The site on the bacterial ferric uptake regulation protein poses a mixed chemical problem. Its helices, strands and loops place nonpolar side chains beside charges and exposed backbone, so a binder must cover the greasy parts while accommodating the polar ones. Our binder is a nanobody, numbered sequentially along its chain, as is the target. Every structure and every verdict on binding here comes from computation, not experiment.

Target sequence: MNKDNIIKVLEKSGLHASHHRLKILEFLNDNRVHPSADDIYKNLLTEIPTLSKTTVYNTLKVFLDKKIVSMVTTEDDEIRYDYSEEPHLHFRCKKCGVLYDIFHECDTLKQQEIEGHLITEHYLYFRGICSICRKTKEKE

Starting nanobody, the first running best: QVQLVESGGGLVQAGGSLRLSCAASGFVVRLFDMYWYRQAPGKEREWVAAIYPRTDRTEYADSVKGRFTISRDNAKNTVYLQMNSLKPEDTAVYYCYVYNRGHYWGQGTQVTVSA

Co-folded model of the target and the binder:
């Protein structure tokens, strides 16, 4: 995704395309490893020397509220972020540790009500052995 | 715009050494699992080595353990494979690999180890 498209996403969401907003979203687009706020901060500090952790956190919170980014739930305590408007699932390989994006629809996740509860957000996380590790000789 | 470019392959005698480089662009190498794979003629591509994010924790296939060392230079956004004590069975095209919302492979670099 180029810089013009990122500007359009911000403007469509009613956000001014400030320098830090552009850089944070660009970073998330280029680095699809579900980075934490700290990952974003540490890697952008060299380009924006006055950047604070508070600015990164508040920017991500606005992006979450506008649904520009989503929260990724894993077994870790640290909140991770993903730039994607397409629904997708997450899969962690237990052998290599890679966190994959799976673009598969799950019928249960389409339900807006379950047992009388209104579902507004859902997080689904899988663990297993990825296709590459299943074909590769097991390390010992 | 993810791009991986391997270099450093060549012809070397058994017992010799080579250092492969994988120059990466379009993402921050330090944040990713980075891998080396290899493929000998007529064989399936096989995993060789991995280096994991943020720390320099590494893992190796049994066939290369103790002889090969994976490393990275975050300032150059580059991953290396130091190959020592090379054997004829190490002859293969060596590939750098990353998963970044998709599978990305370099073009490969040929390593040929003569008896």
């Amino acid at each position: 995704m180029n810089k013009d498209n990122i500007i359009k996403v911000l403007e469509k969401s009613g956000l001014h395309a400030s320098h830090h907003r552009l850089k944070i979203l660009e970073f998330l687009n280029d680095n699809r490893v579900h980075p934490s706020a700290d990952d974003i901060y540490k890697n952008l500090l060299t380009e924006i020397p006055t950047l604070s952790k508070t600015t990164v956190y508040n920017t991500l919170k606005v992006f979450l509220d506008k649904k520009i980014v989503s929260m990724v739930t894993t077994e870790d305590d640290e909140i991770r972020y993903d730039y994607s408007e397409e629904p997708h699932l997450h899969f962690r390989c237990k052998k290599c540790g890679v966190l994959y994006d799976i673009f598969h629809e799950c019928d249960t996740l389409k339900q807006q009500e379950i047992e009388g509860h209104l579902i507004t957000e859902h997080y689904l996380y899988f663990r297993g052995i990825c296709s590459i590790c299943r074909k590769t000789k097991e390390k010992e | 715009q993810v791009q991986l470019v391997e270099s450093g392959g060549g012809l070397v005698q058994a017992g010799g050494s080579l250092r492969l480089s994988c120059a990466a662009s379009g993402f921050v190498v330090r944040l990713f699992d980075m891998y080396w794979y290899r493929q000998a003629p007529g064989k399936e591509r096989e995993w060789v080595a991995a280096i994991y994010p943020r720390t320099d924790r590494t893992e190796y296939a049994d066939s290369v353990k103790g002889r090969f060392t994976i490393s990275r230079d975050n300032a150059k956004n580059t991953v290396y494979l130091q190959m020592n004590s090379l054997k004829p069975e190490d002859t293969a095209v060596y590939y750098c690999y990353v998963y970044n919302r998709g599978h990305y492979w370099g073009q490969g670099t040929q390593v040929t180890v003569s008896a």

## Variant 1: N100E

N100E, in CDR3, ranks far worse. The binder's asparagine hydrogen-bonds to the backbone of target D30 and R32, whereas the variant cannot be placed reliably. An amide can donate hydrogen bonds and a carboxylate cannot, which may explain the loss.

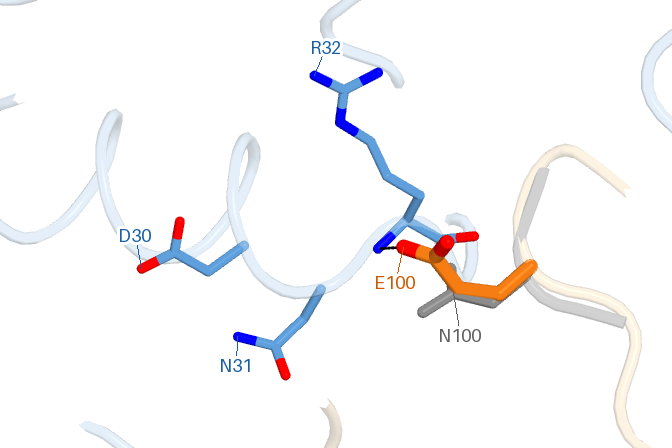
N100E near target D30, N31 and R32, with the old side chain gray, the new one orange and target residues blue. Each close-up shows one of several predicted models, with close polar atoms joined by dashes; the text follows the consensus of the predictions, so the two can differ.

## Variant 2: L31I

L31I, in CDR1, is predicted to improve binding and becomes the running best. Leucine contacts target F27, N31 and N43; isoleucine gives up N43 but adds V33, P35 and D39. Branching closer to the backbone apparently suits this partly nonpolar patch.

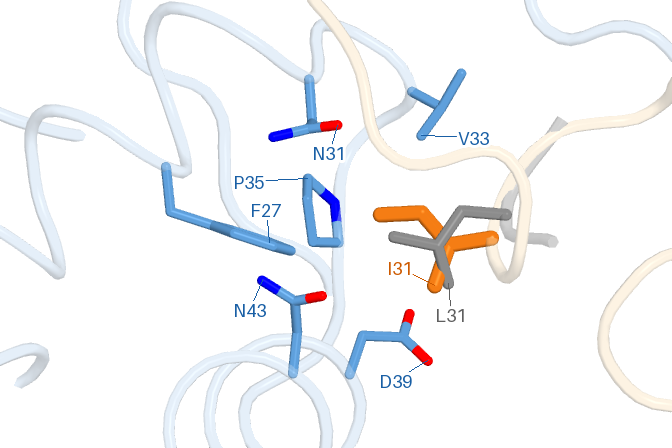
L31I among target F27, N31, V33, P35, D39 and N43.

## Variant 3: V28N+R54N

With V28N+R54N, the modelled interaction gets much weaker. In CDR1, V28 lies against target F27, N31 and N43, its backbone hydrogen-bonding to N31. In CDR2, R54 forms a salt bridge with target D39. The variant has no dependable placement, and either substitution could be responsible.

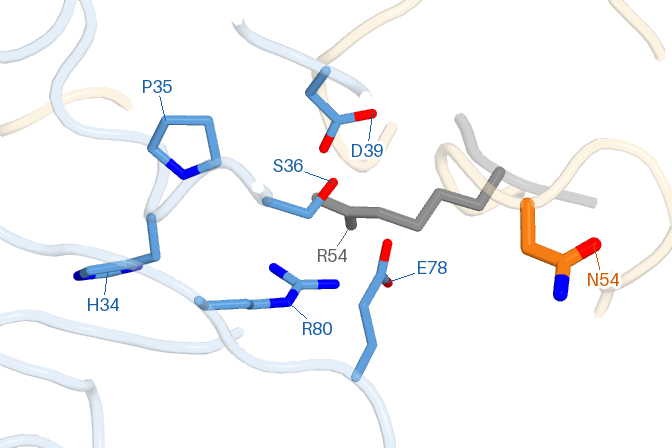
R54N near target D39, E78 and R80.

## Variant 4: R101L

R101L, in CDR3, is predicted to impair binding severely. The arginine rests against target R32 and F103 and pairs with target D101, despite the like charge of R32. Leucine's contacts are uncertain, but it cannot form that salt bridge, a plausible cost.

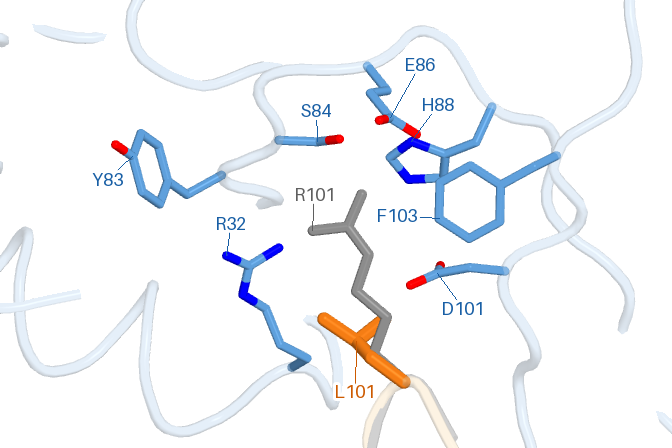
R101L laid onto the earlier pose, near target R32, D101 and F103.

## Variant 5: D33E+R54V

D33E+R54V ranks far below the running best. Binder D33, in CDR1, only grazes target C96, G97 and V98. The pair lengthens this acid and removes the arginine that bridges to target D39. No reliable complex emerges, and the two effects cannot be separated.

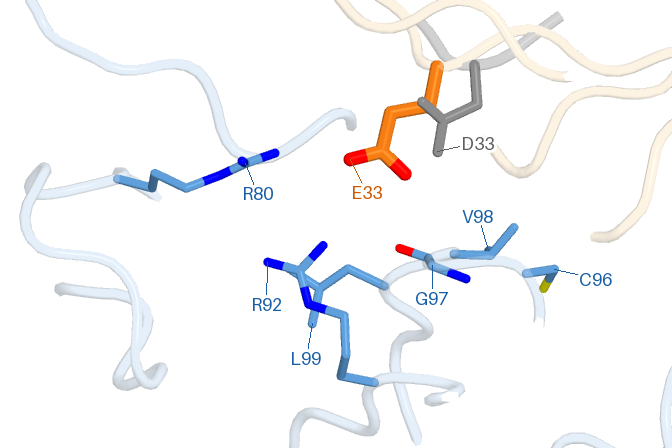
D33E near target C96, G97 and V98.

## Variant 6: R54Y

R54Y alone makes the modelled interaction far weaker. Tyrosine replaces a flexible side chain that pairs with target D39 while lying near the like-charged R80. The variant's position is uncertain, so the contacts cannot say why the penalty is so large.

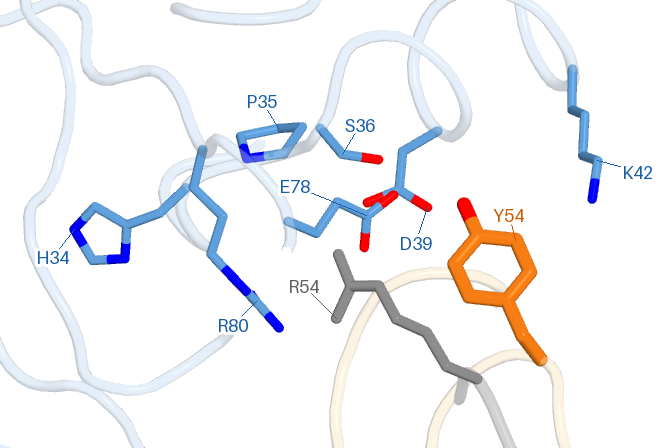
R54Y laid onto the earlier pose, near target D39, E78 and R80.

## Variant 7: F27Y

F27Y, in CDR1, ranks worse. The binder's phenylalanine just brushes target D30 and N31, yet adding a hydroxyl leaves the binding geometry in doubt. Such light contacts do not explain the result.

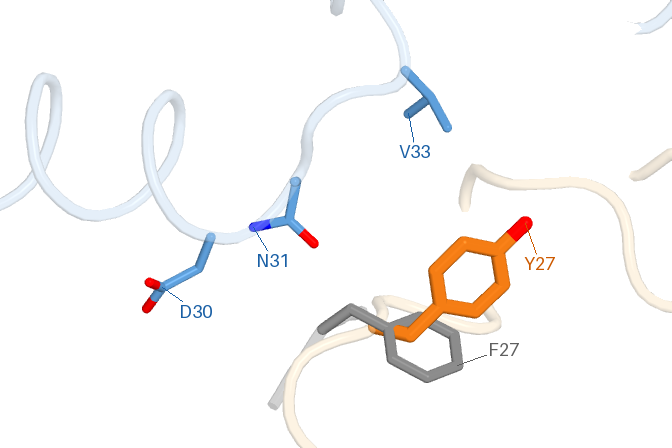
F27Y laid onto the earlier pose, near target D30, N31 and V33.

## Variant 8: T55S

T55S, in CDR2, leaves predicted binding about the same and is not kept. Neither side chain touches the target consistently, so the lost methyl group probably matters little. Elsewhere, binder D62 comes near the like-charged target E140.

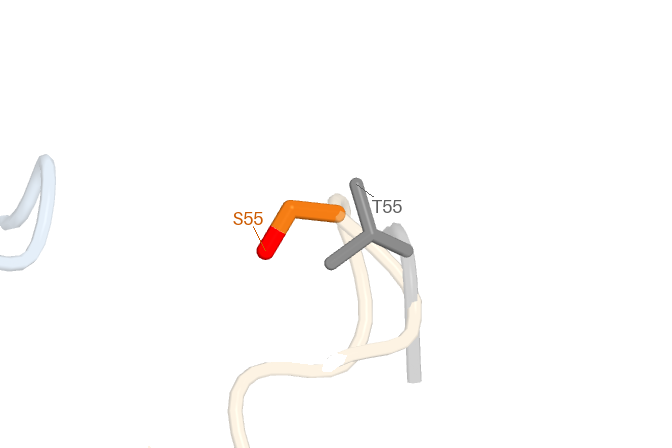
T55S with the old binder laid onto the new pose and no target residue close enough to draw.

## Variant 9: Y35F+R54K

Y35F+R54K ranks level with the running best, which stays. In CDR1, phenylalanine keeps tyrosine's contact with target V98 and adds C96. Lysine pairs with target E78 instead of D39, still near R80. Binder R30 gains a hydrogen bond to target N43 and binder H103 meets target Y100, while binder I31 loses target D39. Gains and losses may cancel.

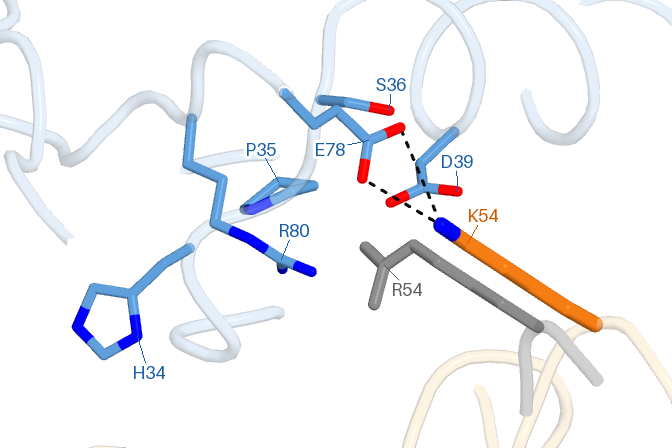
R54K near target D39, E78 and R80.

## Variant 10: R54S

A large drop in predicted binding follows R54S. Serine cannot reproduce arginine's salt bridge to target D39, but with no trustworthy model of the variant, that loss is not established as the cause.

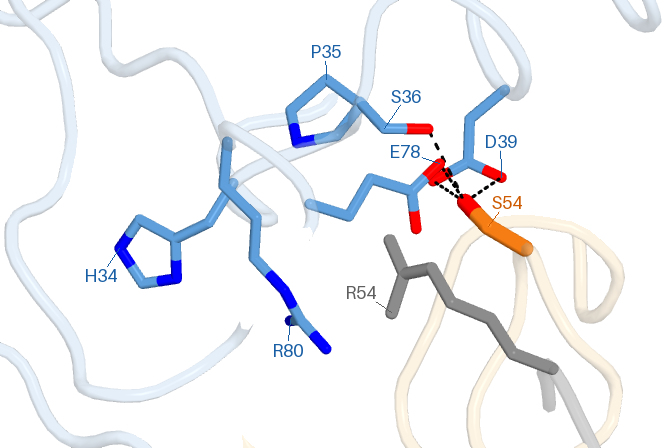
R54S near target P35, S36 and D39.

## Variant 11: V28F

V28F ranks much worse, and its placement is unresolved. The binder's valine fits against target F27, N31 and N43. An aromatic ring may be too bulky there, perhaps disturbing the backbone hydrogen bond to N31.

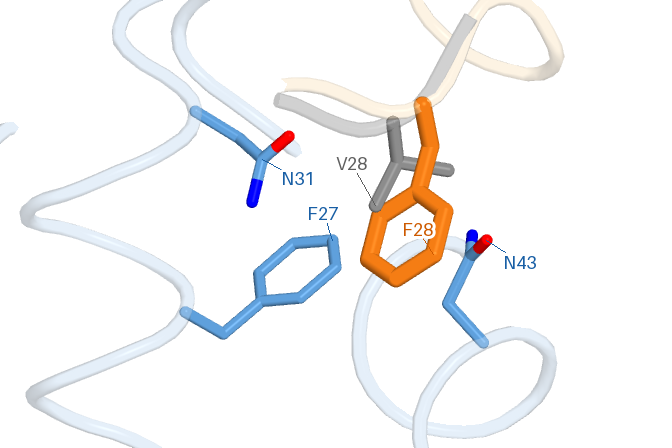
V28F beside target F27, N31 and N43.

## Variant 12: F32T+N100D

F32T+N100D is predicted to impair binding greatly. It removes a CDR1 ring that covers target N31 and V33, along with the amide that bonds to the backbone of target D30 and R32. The new contacts are uncertain. The result echoes N100E, although threonine could share the blame.

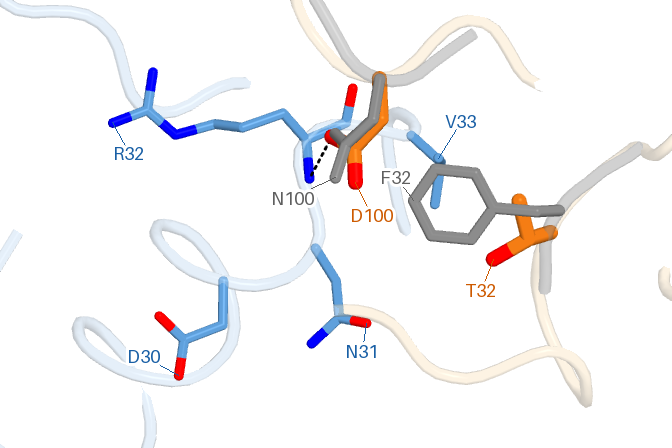
F32T+N100D near target D30, N31, R32 and V33.

## Variant 13: V28Q

The modelled interaction weakens sharply with V28Q. Valine's fit against target F27, N31 and N43 gives way to an ill-defined complex. Taken with V28F and the pair containing V28N, this suggests a preference for a small nonpolar side chain.

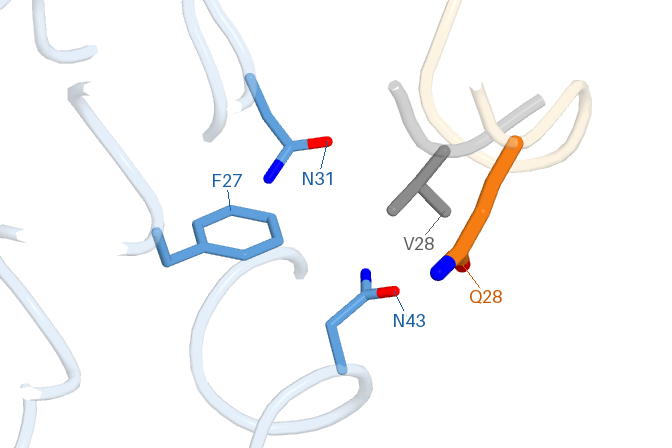
V28Q beside target F27, N31 and N43.

## Variant 14: Y97F+Y99R

Y97F+Y99R, both in CDR3, ranks far worse. Binder Y97 touches target I132, while Y99 lies against target V98 and Y100 and hydrogen-bonds to the backbone of target D101. The variant cannot be positioned with confidence. Replacing a ring with a charge is the more drastic change, but neither is tested alone.

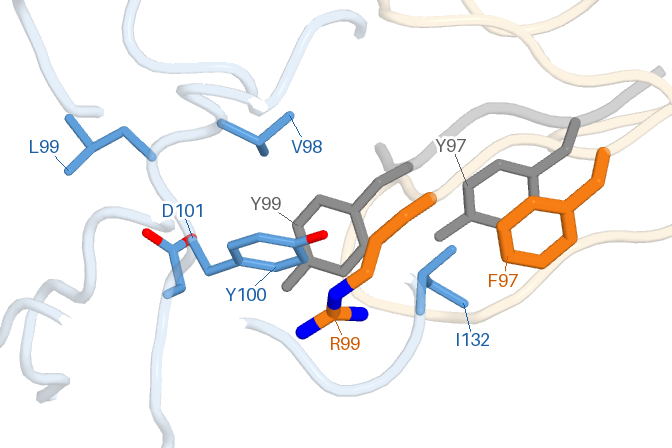
Y97F+Y99R near target V98, Y100, D101 and I132.

## Variant 15: D33H

D33H strengthens the modelled interaction and becomes the running best. Where aspartate skims target C96, G97 and V98, histidine settles against G97 and V98 and hydrogen-bonds to the backbone of C96. A ring that can donate a hydrogen bond seems to suit this stretch better than a short acid.

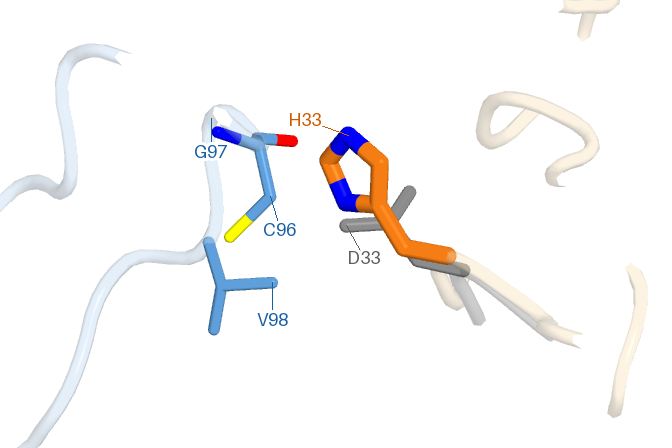
D33H beside target C96, G97 and V98.

## Variant 16: R54E+Y97S

R54E+Y97S ranks about the same and is not carried forward. Neither new residue holds a contact, so the salt bridge to target D39 and the Y97 contact with target I132 disappear. Binder R30 and R101 gain hydrogen bonds to target N43 and H88, respectively, while binder V28 loses N43 and I31 loses D39.

Position 54 therefore need not be positive, at least in this background, which now includes H33. The contacts do not explain why glutamate is tolerated here when serine and tyrosine were costly earlier.

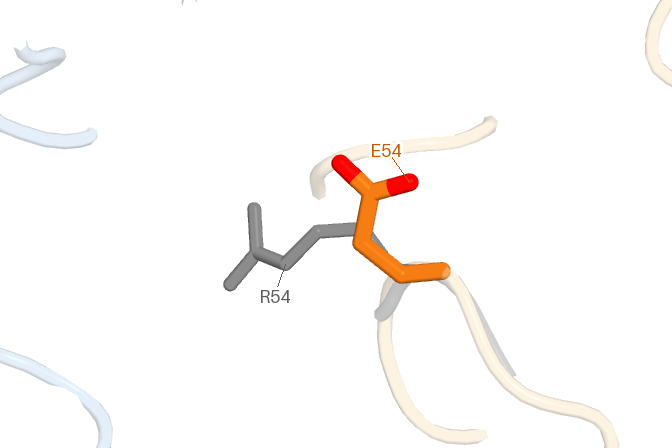
R54E with the old binder laid onto the new pose and no target residue close enough to draw.

## Variant 17: F32H+Y52N

F32H+Y52N is predicted to improve binding, giving a new running best. Histidine keeps phenylalanine's contacts with target N31 and V33. In CDR2, asparagine lightly touches target C96, where tyrosine had no lasting contact, and binder V28 loses target N43. These small shifts neither explain the gain nor identify its source.

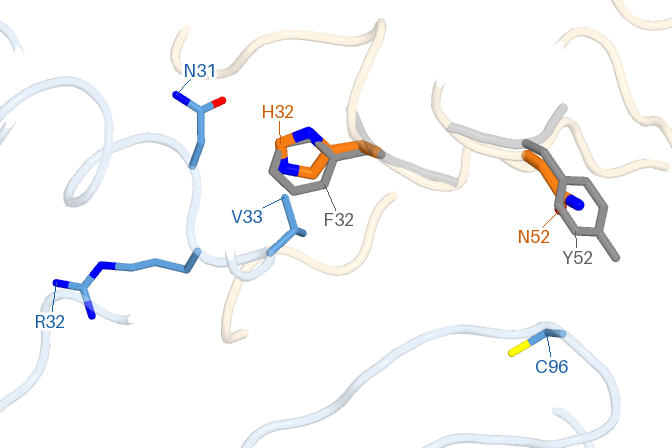
F32H+Y52N near target N31, V33 and C96.

## Variant 18: R30S+Y35F

R30S+Y35F, both in CDR1, ranks better and takes over as the running best. Serine trades arginine's salt bridge with target D39 for a hydrogen bond to target N43. Phenylalanine sits more firmly than tyrosine against target C96 and V98. Binder R54 gains packing against target D39, and binder H103 against target Y100. Closer nonpolar contact may help, but the credit belongs to the pair.

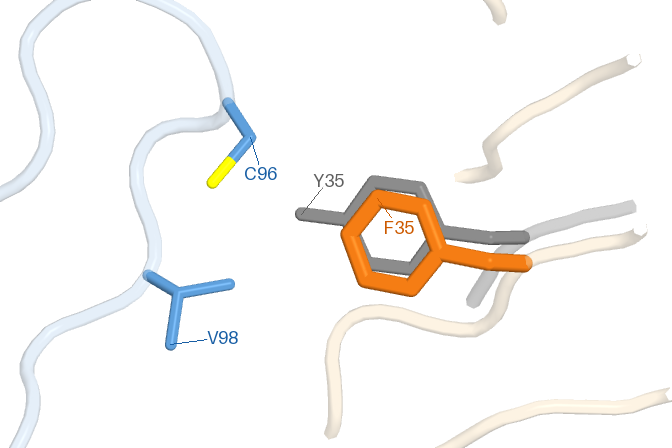
Y35F beside target C96 and V98.

## What the predictions favor

The overall best carries R30S+L31I+F32H+D33H+Y35F+Y52N. It ranks far better than the start, with a confidently predicted interface.

Final sequence: QVQLVESGGGLVQAGGSLRLSCAASGFVVSIHHMFWYRQAPGKEREWVAAINPRTDRTEYADSVKGRFTISRDNAKNTVYLQMNSLKPEDTAVYYCYVYNRGHYWGQGTQVTVSA

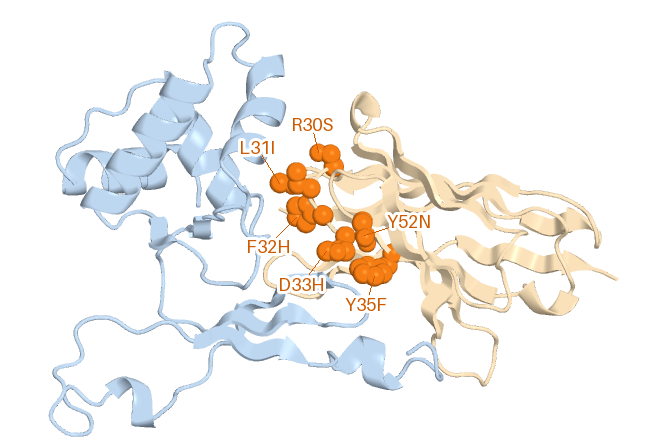
The final complex, with the target pale blue, the binder pale orange and side chains that differ from the start as orange spheres.

Around target F27, N31 and V33, the predictions favor compact nonpolar residues, valine at binder position 28 and isoleucine at 31, with a ring at 32. Along target C96 to V98, they favor histidine at binder position 33, with phenylalanine at 35 supported only in combination. The same caution applies to binder S30 and N52.

In CDR3, they favor keeping Y99 against target V98 and Y100, an amide at 100 for the backbone of target D30 and R32, and arginine at 101, which finally pairs with target D82 and D101. Arginine at binder position 54 is a sound default, though its salt bridge is not always required.

The changes to avoid, by these predictions, are bulky or polar residues at binder position 28, acids at 100, leucine at 101, serine or tyrosine at 54, and tyrosine at 27.